# Nanobody variants against a midge globin

The nanobody covers a mostly helical surface of globin CTT-VI from Chironomus thummi thummi. A helix near the globin's C-terminus runs through the middle of the site, with a helix rich in charged residues on one side and a largely nonpolar patch by the N-terminus on the other. All structures here are computed, and every outcome reflects a predicted interface, not a measured affinity.

Target sequence: AVLTTEQADLVKKTWSTVKFNEVDILYAVFKAYPDIMAKFPQFAGKDLDSIKDSAAFATHATRIVSFLSEVISLAGSDANIPAIQNLAKELATSHKPRGVSKDQFTEFRTALFTYLKAHINFDGPTETAWTLALDTTYAMLFSAMDS

Starting nanobody: EVQLVESGGGVVQPGGSLRLSCAASGFTISDAFLYWYRQAAGIERELIASIMGDGATYYVDSVKGRFTISRDNSENTMYLQMNSLRAEDTGLYYCAKLDLYAYLNGRGSGEPAFVWGQGTLVTVSS

Predicted starting complex, target first:
């Protein structure tokens, strides 16, 4: 397995401390990378601060965090790898009509790391565990995007 | 067969530089997820740098700004440029490849998720 049981537990434990801040997470992503925001028709061209409190923003933030939570909940067990692969395929399929590139998915990853570093005790072992968890998922995502 | 062979390790003084190489065979590195790990005596291997399939790089804080991961697709080789070396950088340096195909198809048979090189030793001492 790519992640040890300890690494998977670190990801789950640290995620549990921030995952209910859905709107704040999405806000941080769009603030850091407006080109990601531009890929969402309901948000494109709008002022981020003006949409932050909207129902549409909260709904989308919840979907993103729920997806991440599902992938994270499956981490650390080899039996769950097919489920993670299917989630990655779903992500690739749902974003294809918007023309979202691998680089834009990577921007999301970077923004998420920046958020985590600001909001949890993100020591070396935790950073490593998150890197491997995201890389495994992103390798499956990129493979699905290429098919 | 997928193989990784590290080279370029040696003895260097604090503040010095080394360039490690990771020659790949049995696959093309251009879209691979590749990693550098290091292992100090008595400690488990730790990730220090990675390069994603799209070329994006990541570094742990202890090496950021000092180490640079890169790859040369024409030589099928990954590199780690290490500058401003410190005594704490001493250890055995491994390159690794995420083997997604073996991971997905070899589960339950003991197939490893990473393919590892043999390691190259870096010693930083005065």
């Amino acid at each position: 397995a790519v992640l040890t049981t300890e690494q998977a537990d670190l990801v789950k434990k640290t995620w549990s401390t921030v995952k209910f801040n859905e709107v704040d997470i999405l806000y941080a992503v769009f603030k850091a990378y407006p080109d990601i925001m531009a890929k969402f028709p309901q948000f494109a061209g709008k002022d981020l601060d003006s949409i932050k409190d909207s129902a549409a923003f909260a709904t989308h933030a919840t979907r993103i965090v729920s997806f991440l939570s599902e992938v994270i909940s499956l981490a650390g067990s080899d039996a769950n790898i097919p489920a993670i692969q299917n989630l990655a395929k779903e992500l690739a399929t749902s974003h294809k009509p918007r023309g979202v590139s691998k680089d834009q998915f990577t921007e999301f990853r970077t923004a998420l790391f920046t958020y985590l570093k600001a909001h949890i005790n993100f020591d070396g072992p935790t950073e490593t565990a998150w890197t491997l968890a995201l890389d495994t998922t992103y390798a499956m995502l990129f493979s699905a995007m290429d098919s | 067969e997928v193989q990784l062979v590290e080279s370029g390790g040696g003895v260097v003084q604090p503040g010095g530089s080394l360039r490690l190489s990771c020659a790949a065979s049995g696959f093309t590195i251009s879209d691979a997820f590749l990693y550098w790990y290091r292992q100090a005596a008595g400690i488990e291997r730790e990730l220090i740098a990675s390069i994603m399939g799209d070329g994006a790089t990541y570094y742990v804080d202890s090496v950021k700004g000092r180490f640079t991961i890169s790859r040369d697709n024409s030589e099928n080789t990954m590199y780690l440029q290490m500058n401003s070396l410190r005594a704490e950088d001493t250890g055995l340096y491994y390159c690794a490849k995420l083997d997604l195909y073996a991971y997905l198809n070899g589960r339950g048979s003991g197939e490893p998720a990473f393919v590892w090189g043999q390691g190259t030793l870096v010693t930083v001492s005065s």

Numbering is sequential along each chain and follows no antibody scheme. At the start, the binder's CDR1 meets target D135, Y138, A139 and F142 on the central helix. CDR2 extends toward target R109, F113 and E127, while CDR3 covers target V2, I81 and M140. Each round changes the template, meaning the best design so far, and is compared with it. Residues belong to the binder unless marked as the target's.

Round 1. With F33I in CDR1, the nanobody is predicted to bind far more weakly. The phenylalanine lies against target D135, Y138, A139 and F142, whereas the isoleucine variant cannot be placed reliably. Both side chains are hydrophobic, so this stretch of helix probably needs the broad, flat shape of the ring. The template keeps F33.

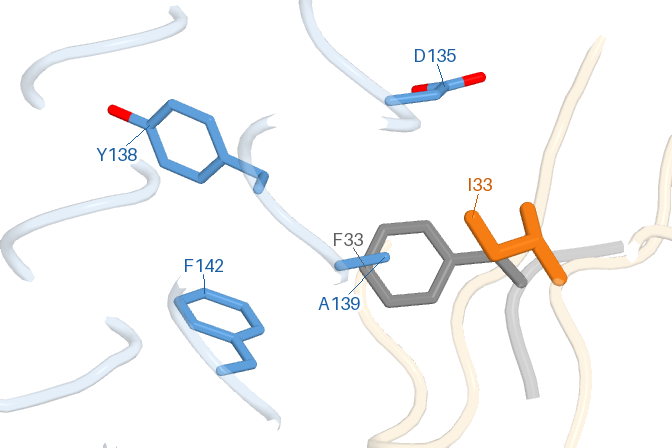
F33I beside target D135, Y138, A139 and F142, with the old side chain gray, the new one orange and target residues blue. Each close-up shows one of several predicted models, with close polar atoms joined by dashes; a bond that most other predictions lack is treated as absent in the text.

Round 2. G53M, D54W and A56N enter CDR2 together, and predicted affinity falls steeply. In the template, D54 hydrogen-bonds to target T106 and touches target K102 and F142, while G53 and A56 only graze the surface. The variant has no dependable binding position. Three larger side chains may crowd the loop, but their effects cannot be separated, and none is kept.

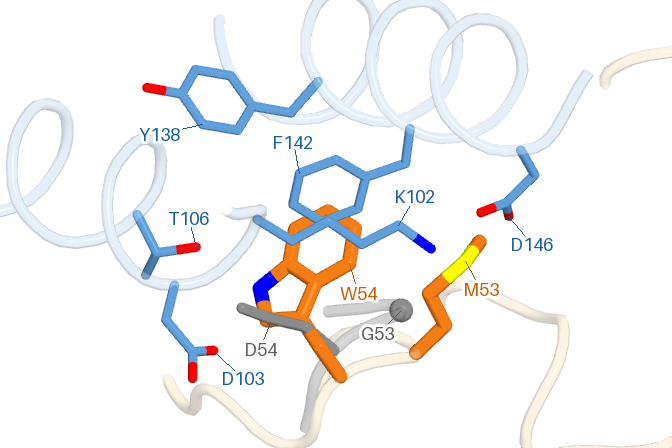
D54W and G53M, laid onto the template's pose, near target K102, D103, T106 and F142.

Round 3. Y58R in CDR2 gives a design predicted to bind far better. Tyrosine contacts target F113 and T131 and hydrogen-bonds to target E127. Arginine still rests against target F113 and now forms a salt bridge with target E127. That pairing plausibly outweighs the cost of bringing a positive charge near target R109 and K117. R58 joins the template.

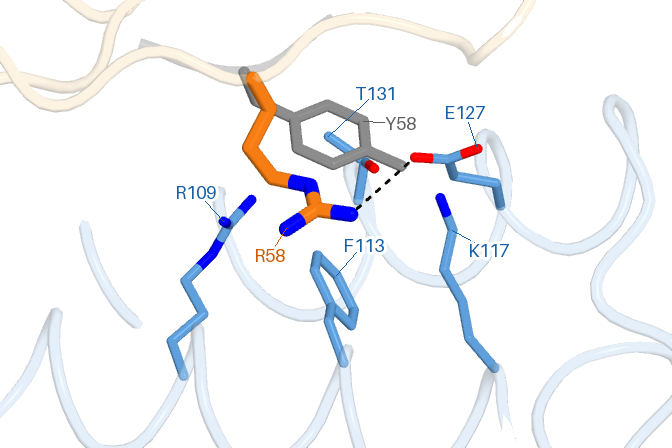
Y58R among target R109, F113, K117, E127 and T131.

Round 4. F33Y comes with G106R and S109L in CDR3, and by the model the variant is much less likely to bind. No convincing complex emerges. G106 and S109 have little to do with the target beforehand, whereas F33 sits on the central helix, where an added hydroxyl may not fit. The bulkier CDR3 residues could also disturb their loop. All three are dropped.

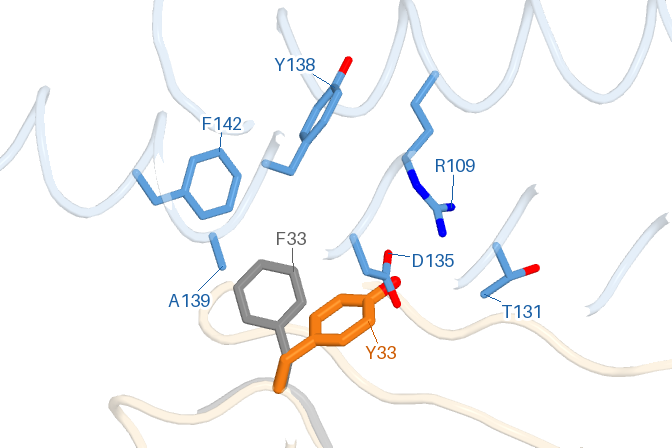
F33Y, laid onto the template's pose, with target D135, Y138, A139 and F142.

Round 5. After the single CDR3 change R107W, predicted affinity drops sharply. Arginine only brushes target D78, and tryptophan finds no lasting partner, although L100 gains a contact with target A139. These contacts do not explain so large a loss, which might involve loop shape or longer-range attraction to the aspartate. R107 stays.

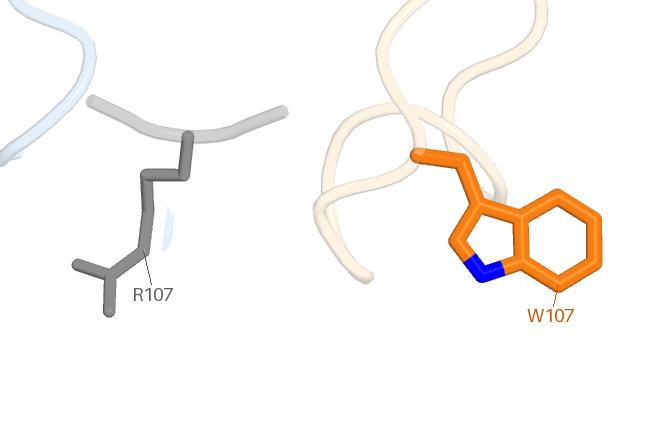
R107W, with the template laid onto the new pose and no target residue close enough to draw.

Round 6. The combination of G53Y, Y103F and G106A is predicted to bind far worse. Yet Y53 reaches target K102 and F142, and F103 keeps the tyrosine's contacts with target A1, V2 and I81 while adding target M140. Against that, D54 leaves target F142, and D61 comes near the like charge of target E127. The size of the loss is unexplained, but touching more of the target is evidently not enough. The template stands.

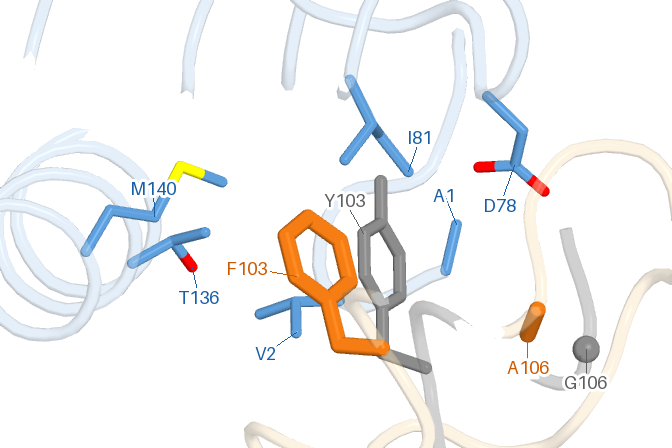
Y103F and G106A near target A1, V2, D78, I81 and M140.

Round 7. L100K and G106E put two charges into CDR3, and the variant is predicted to bind more weakly. L100 leans on target M140, but neither new residue holds a contact, and Y103 slips away from target A1 and I81. Charged groups are costly to remove from water, so they may suit this nonpolar patch poorly. Neither change is carried forward.

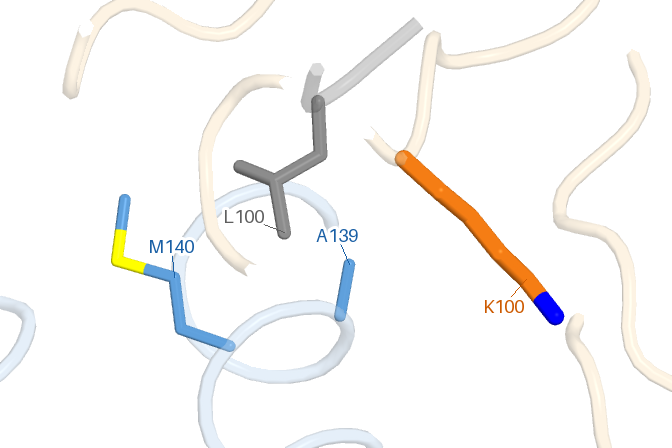
L100K beside target A139 and M140.

Round 8. Pairing F33L with R58W makes binding far less likely, by the model. The pair removes both the ring on the central helix and the salt bridge to target E127, and the variant cannot be positioned with confidence. Rounds 1 and 3 suggest that either loss could matter. The template retains F33 and R58.

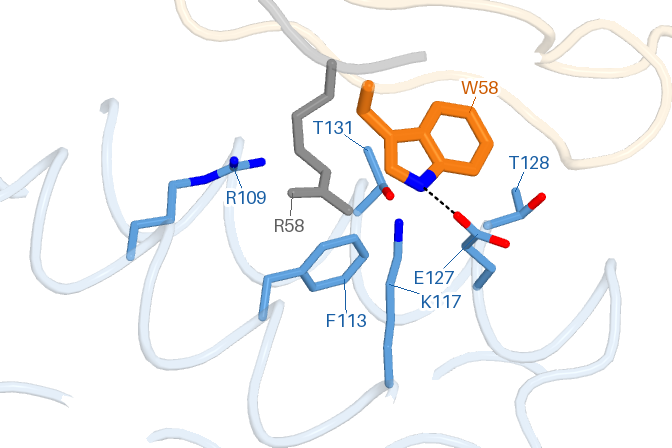
R58W among target R109, F113, K117, E127, T128 and T131.

Round 9. With G53P in CDR2 and G110P in CDR3, predicted affinity rises. P53 settles against target F142, which glycine hardly reaches, while position 110 stays off the target. L100 gains target A139, and R58 no longer sits close to target R109. Proline restricts the backbone, so stiffer loops may help alongside the new contact, though neither change is tested alone. Both enter the template.

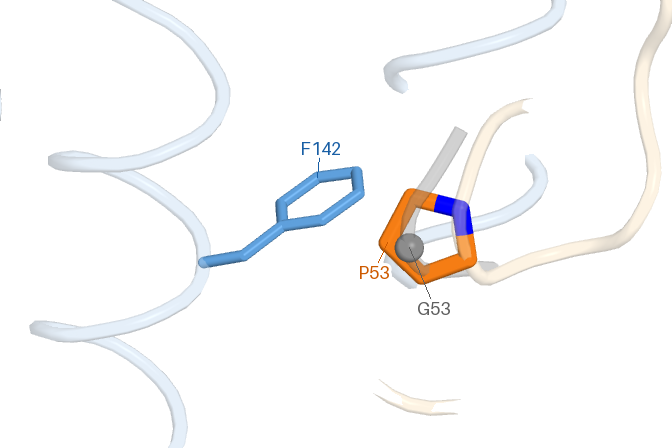
G53P next to target F142.

Round 10. A variant carrying F33L, L100D and Y103E is predicted to bind much more weakly. In the template, L100 covers target A139 and M140, and Y103 lies along target I81 and M140 with a hydrogen bond to target Q85. The variant yields no trustworthy arrangement. Carboxylates are probably poor partners for that surface, and the ring at 33 is gone as well. The changes are discarded.

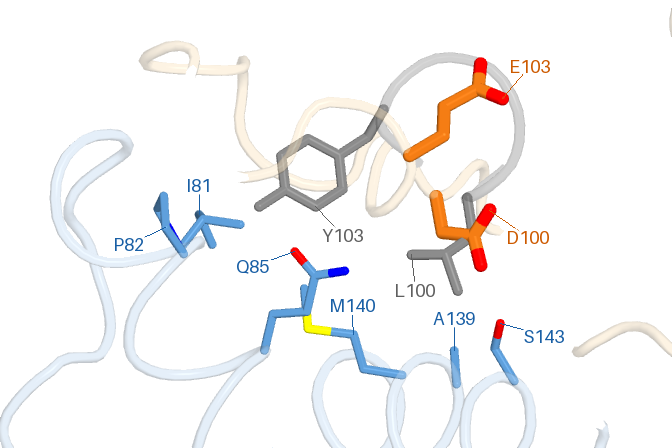
Y103E and L100D, laid onto the template's pose, near target I81, Q85, A139 and M140.

Round 11. R58H and P112A leave predicted affinity about the same. Histidine gives up arginine's salt bridge and its contact with target F113, but touches target E127 and T131 and hydrogen-bonds to target T128. K64 now pairs with target E127, while D61 loses its salt bridge to target K117 and position 112 lets go of target I81. Gains and losses appear to cancel, and the template is unchanged.

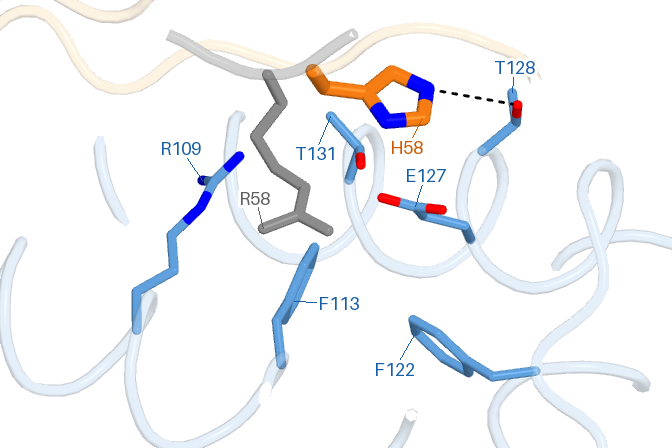
R58H among target F113, E127, T128 and T131.

Round 12. D54G, Y101P and Y103L together are predicted to bind more tightly. Glycine sacrifices the hydrogen bond to target T106 but removes a negative charge from beside target D103. Leucine loses the hydrogen bond to target Q85, keeps target I81 and M140, and adds target V2 and T136. Position 101 makes no stable contact either way. Less repulsion, a better nonpolar fit and a firmer loop could each contribute, and all three changes are carried forward.

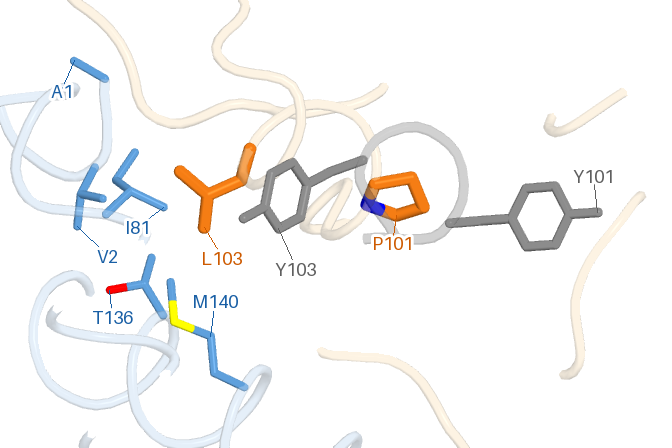
Y103L and Y101P, with the earlier binder laid onto the new pose, near target V2, I81, T136 and M140.

Round 13. Under Y35K, R58E and L100N, predicted affinity falls a long way. K35 replaces a hydrogen bond to target D135 with a salt bridge, E58 abandons target E127 and F113 to pair with target R109, and N100 hydrogen-bonds to the backbone of target A139. However, the binder shifts, and F33, M52 and L103 lose contact with target D135, Y138 and T136, respectively. The new polar pairs apparently cannot make up for the poorer fit. None is adopted.

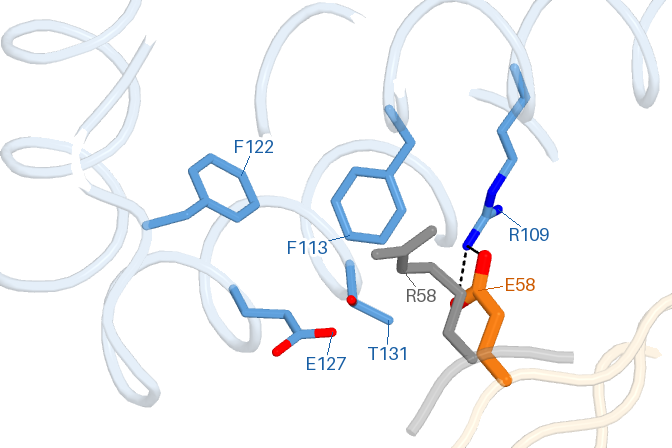
R58E among target R109, F113, F122, E127 and T131.

Round 14. F33L, A56E and S109M produce a design predicted to bind far worse. In the template, F33 covers the central helix, A56 skims target T106, and the backbone of S109 hydrogen-bonds to that of target A1. The variant's placement is too uncertain to read contacts from. Loss of the ring is a likely cause, given round 1, though the other changes may add to it. The template remains as it is.

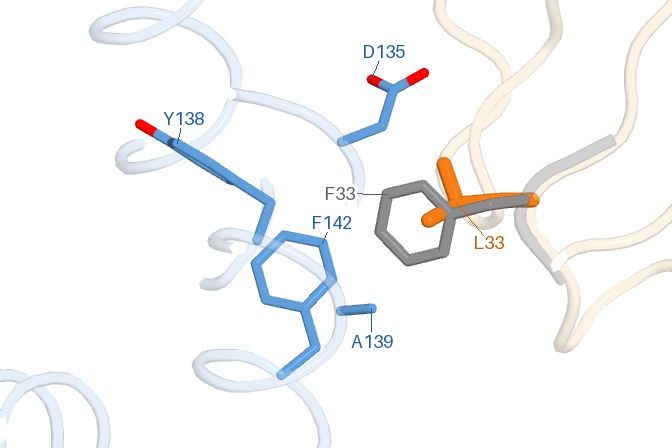
F33L beside target D135, Y138, A139 and F142.

Round 15. When F33I, R58W and L104V are combined, the model makes binding much less likely. No reliable complex is found. Besides the ring and the salt bridge, the variant gives up a leucine that reaches target Q85 and M140. F33I alone is very damaging in round 1, so little can be concluded about the other two changes. All are set aside.

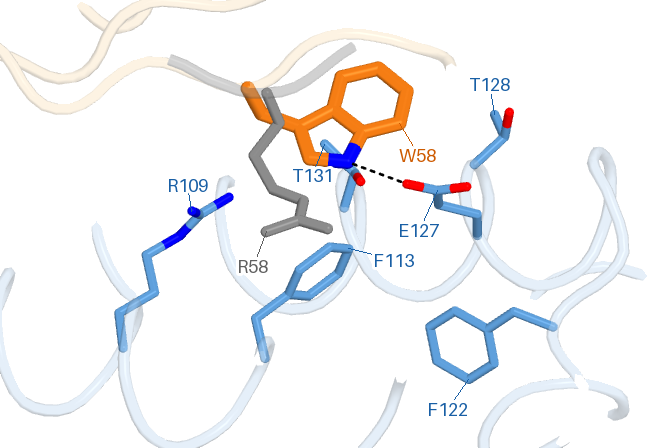
R58W with target R109, F113, F122, E127, T128 and T131.

Round 16. On its own, R58L is predicted to bind worse. Leucine touches target E127 and T131, but loses target F113 and cannot form a salt bridge. K64 pairs with target E127, as in round 11, yet leucine offers nothing like histidine's hydrogen bond to target T128. A well-placed polar group at 58 therefore seems useful, and the template keeps arginine.

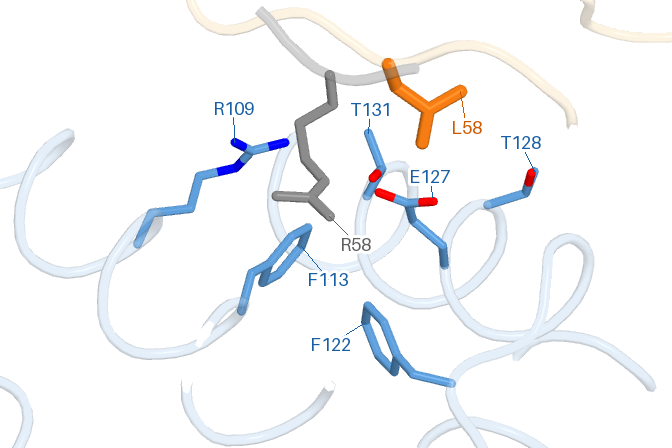
R58L among target F113, E127, T128 and T131.

Round 17. With G106A and P112A in CDR3, the design is predicted to bind about as well as the template. A106 makes glancing contact with target D78 and I81, A112 loses the proline's contact with target L132, and P110 comes to rest on target V2 and T4. The loop seems able to trade these peripheral contacts at little cost. Neither change is kept.

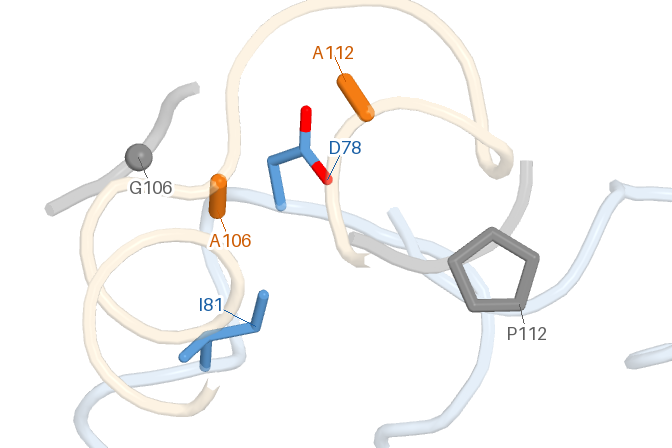
P112A and G106A, with the template laid onto the new pose, near target D78 and I81.

The best design of the series is the variant from round 12, which is predicted to bind far better than the start and has a confidently modelled interface. It carries G53P, D54G, Y58R, Y101P, Y103L and G110P.

Final sequence: EVQLVESGGGVVQPGGSLRLSCAASGFTISDAFLYWYRQAAGIERELIASIMPGGATRYVDSVKGRFTISRDNSENTMYLQMNSLRAEDTGLYYCAKLDLPALLNGRGSPEPAFVWGQGTLVTVSS

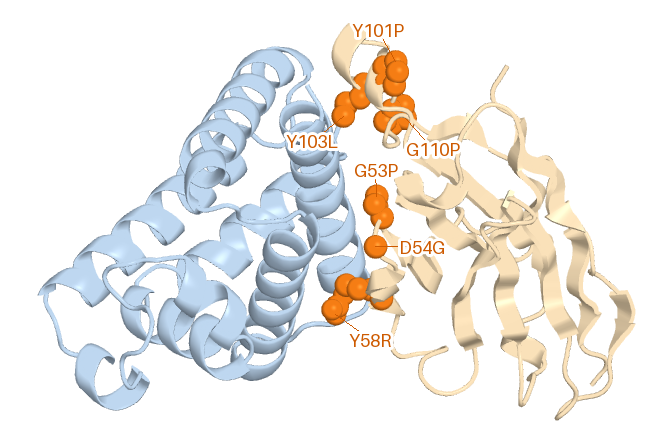
The whole final complex, with the target pale blue, the binder pale orange and side chains that differ from the start as orange spheres.

On this target's central helix, the predictions favor phenylalanine at binder position 33, supported by Y35 hydrogen-bonding to target D135 and by M52 against target Y138 and F142. On the charged flank, they favor arginine at 58, which reaches target F113 and E127, with histidine a possible alternative. Near target F142 and D103, they lean toward compact, uncharged residues at 53 and 54. Over the patch around target V2, I81, A139 and M140, the best design uses leucines at 100, 103 and 104. These last two preferences, like that for loop prolines, rest on grouped changes.

The predictions argue against replacing the ring at 33, filling CDR2 with bulky side chains, placing charges at 100 or 103, and exchanging R107 for tryptophan despite its slight contact. They also discourage new salt bridges that come at the expense of a close fit along the central helix.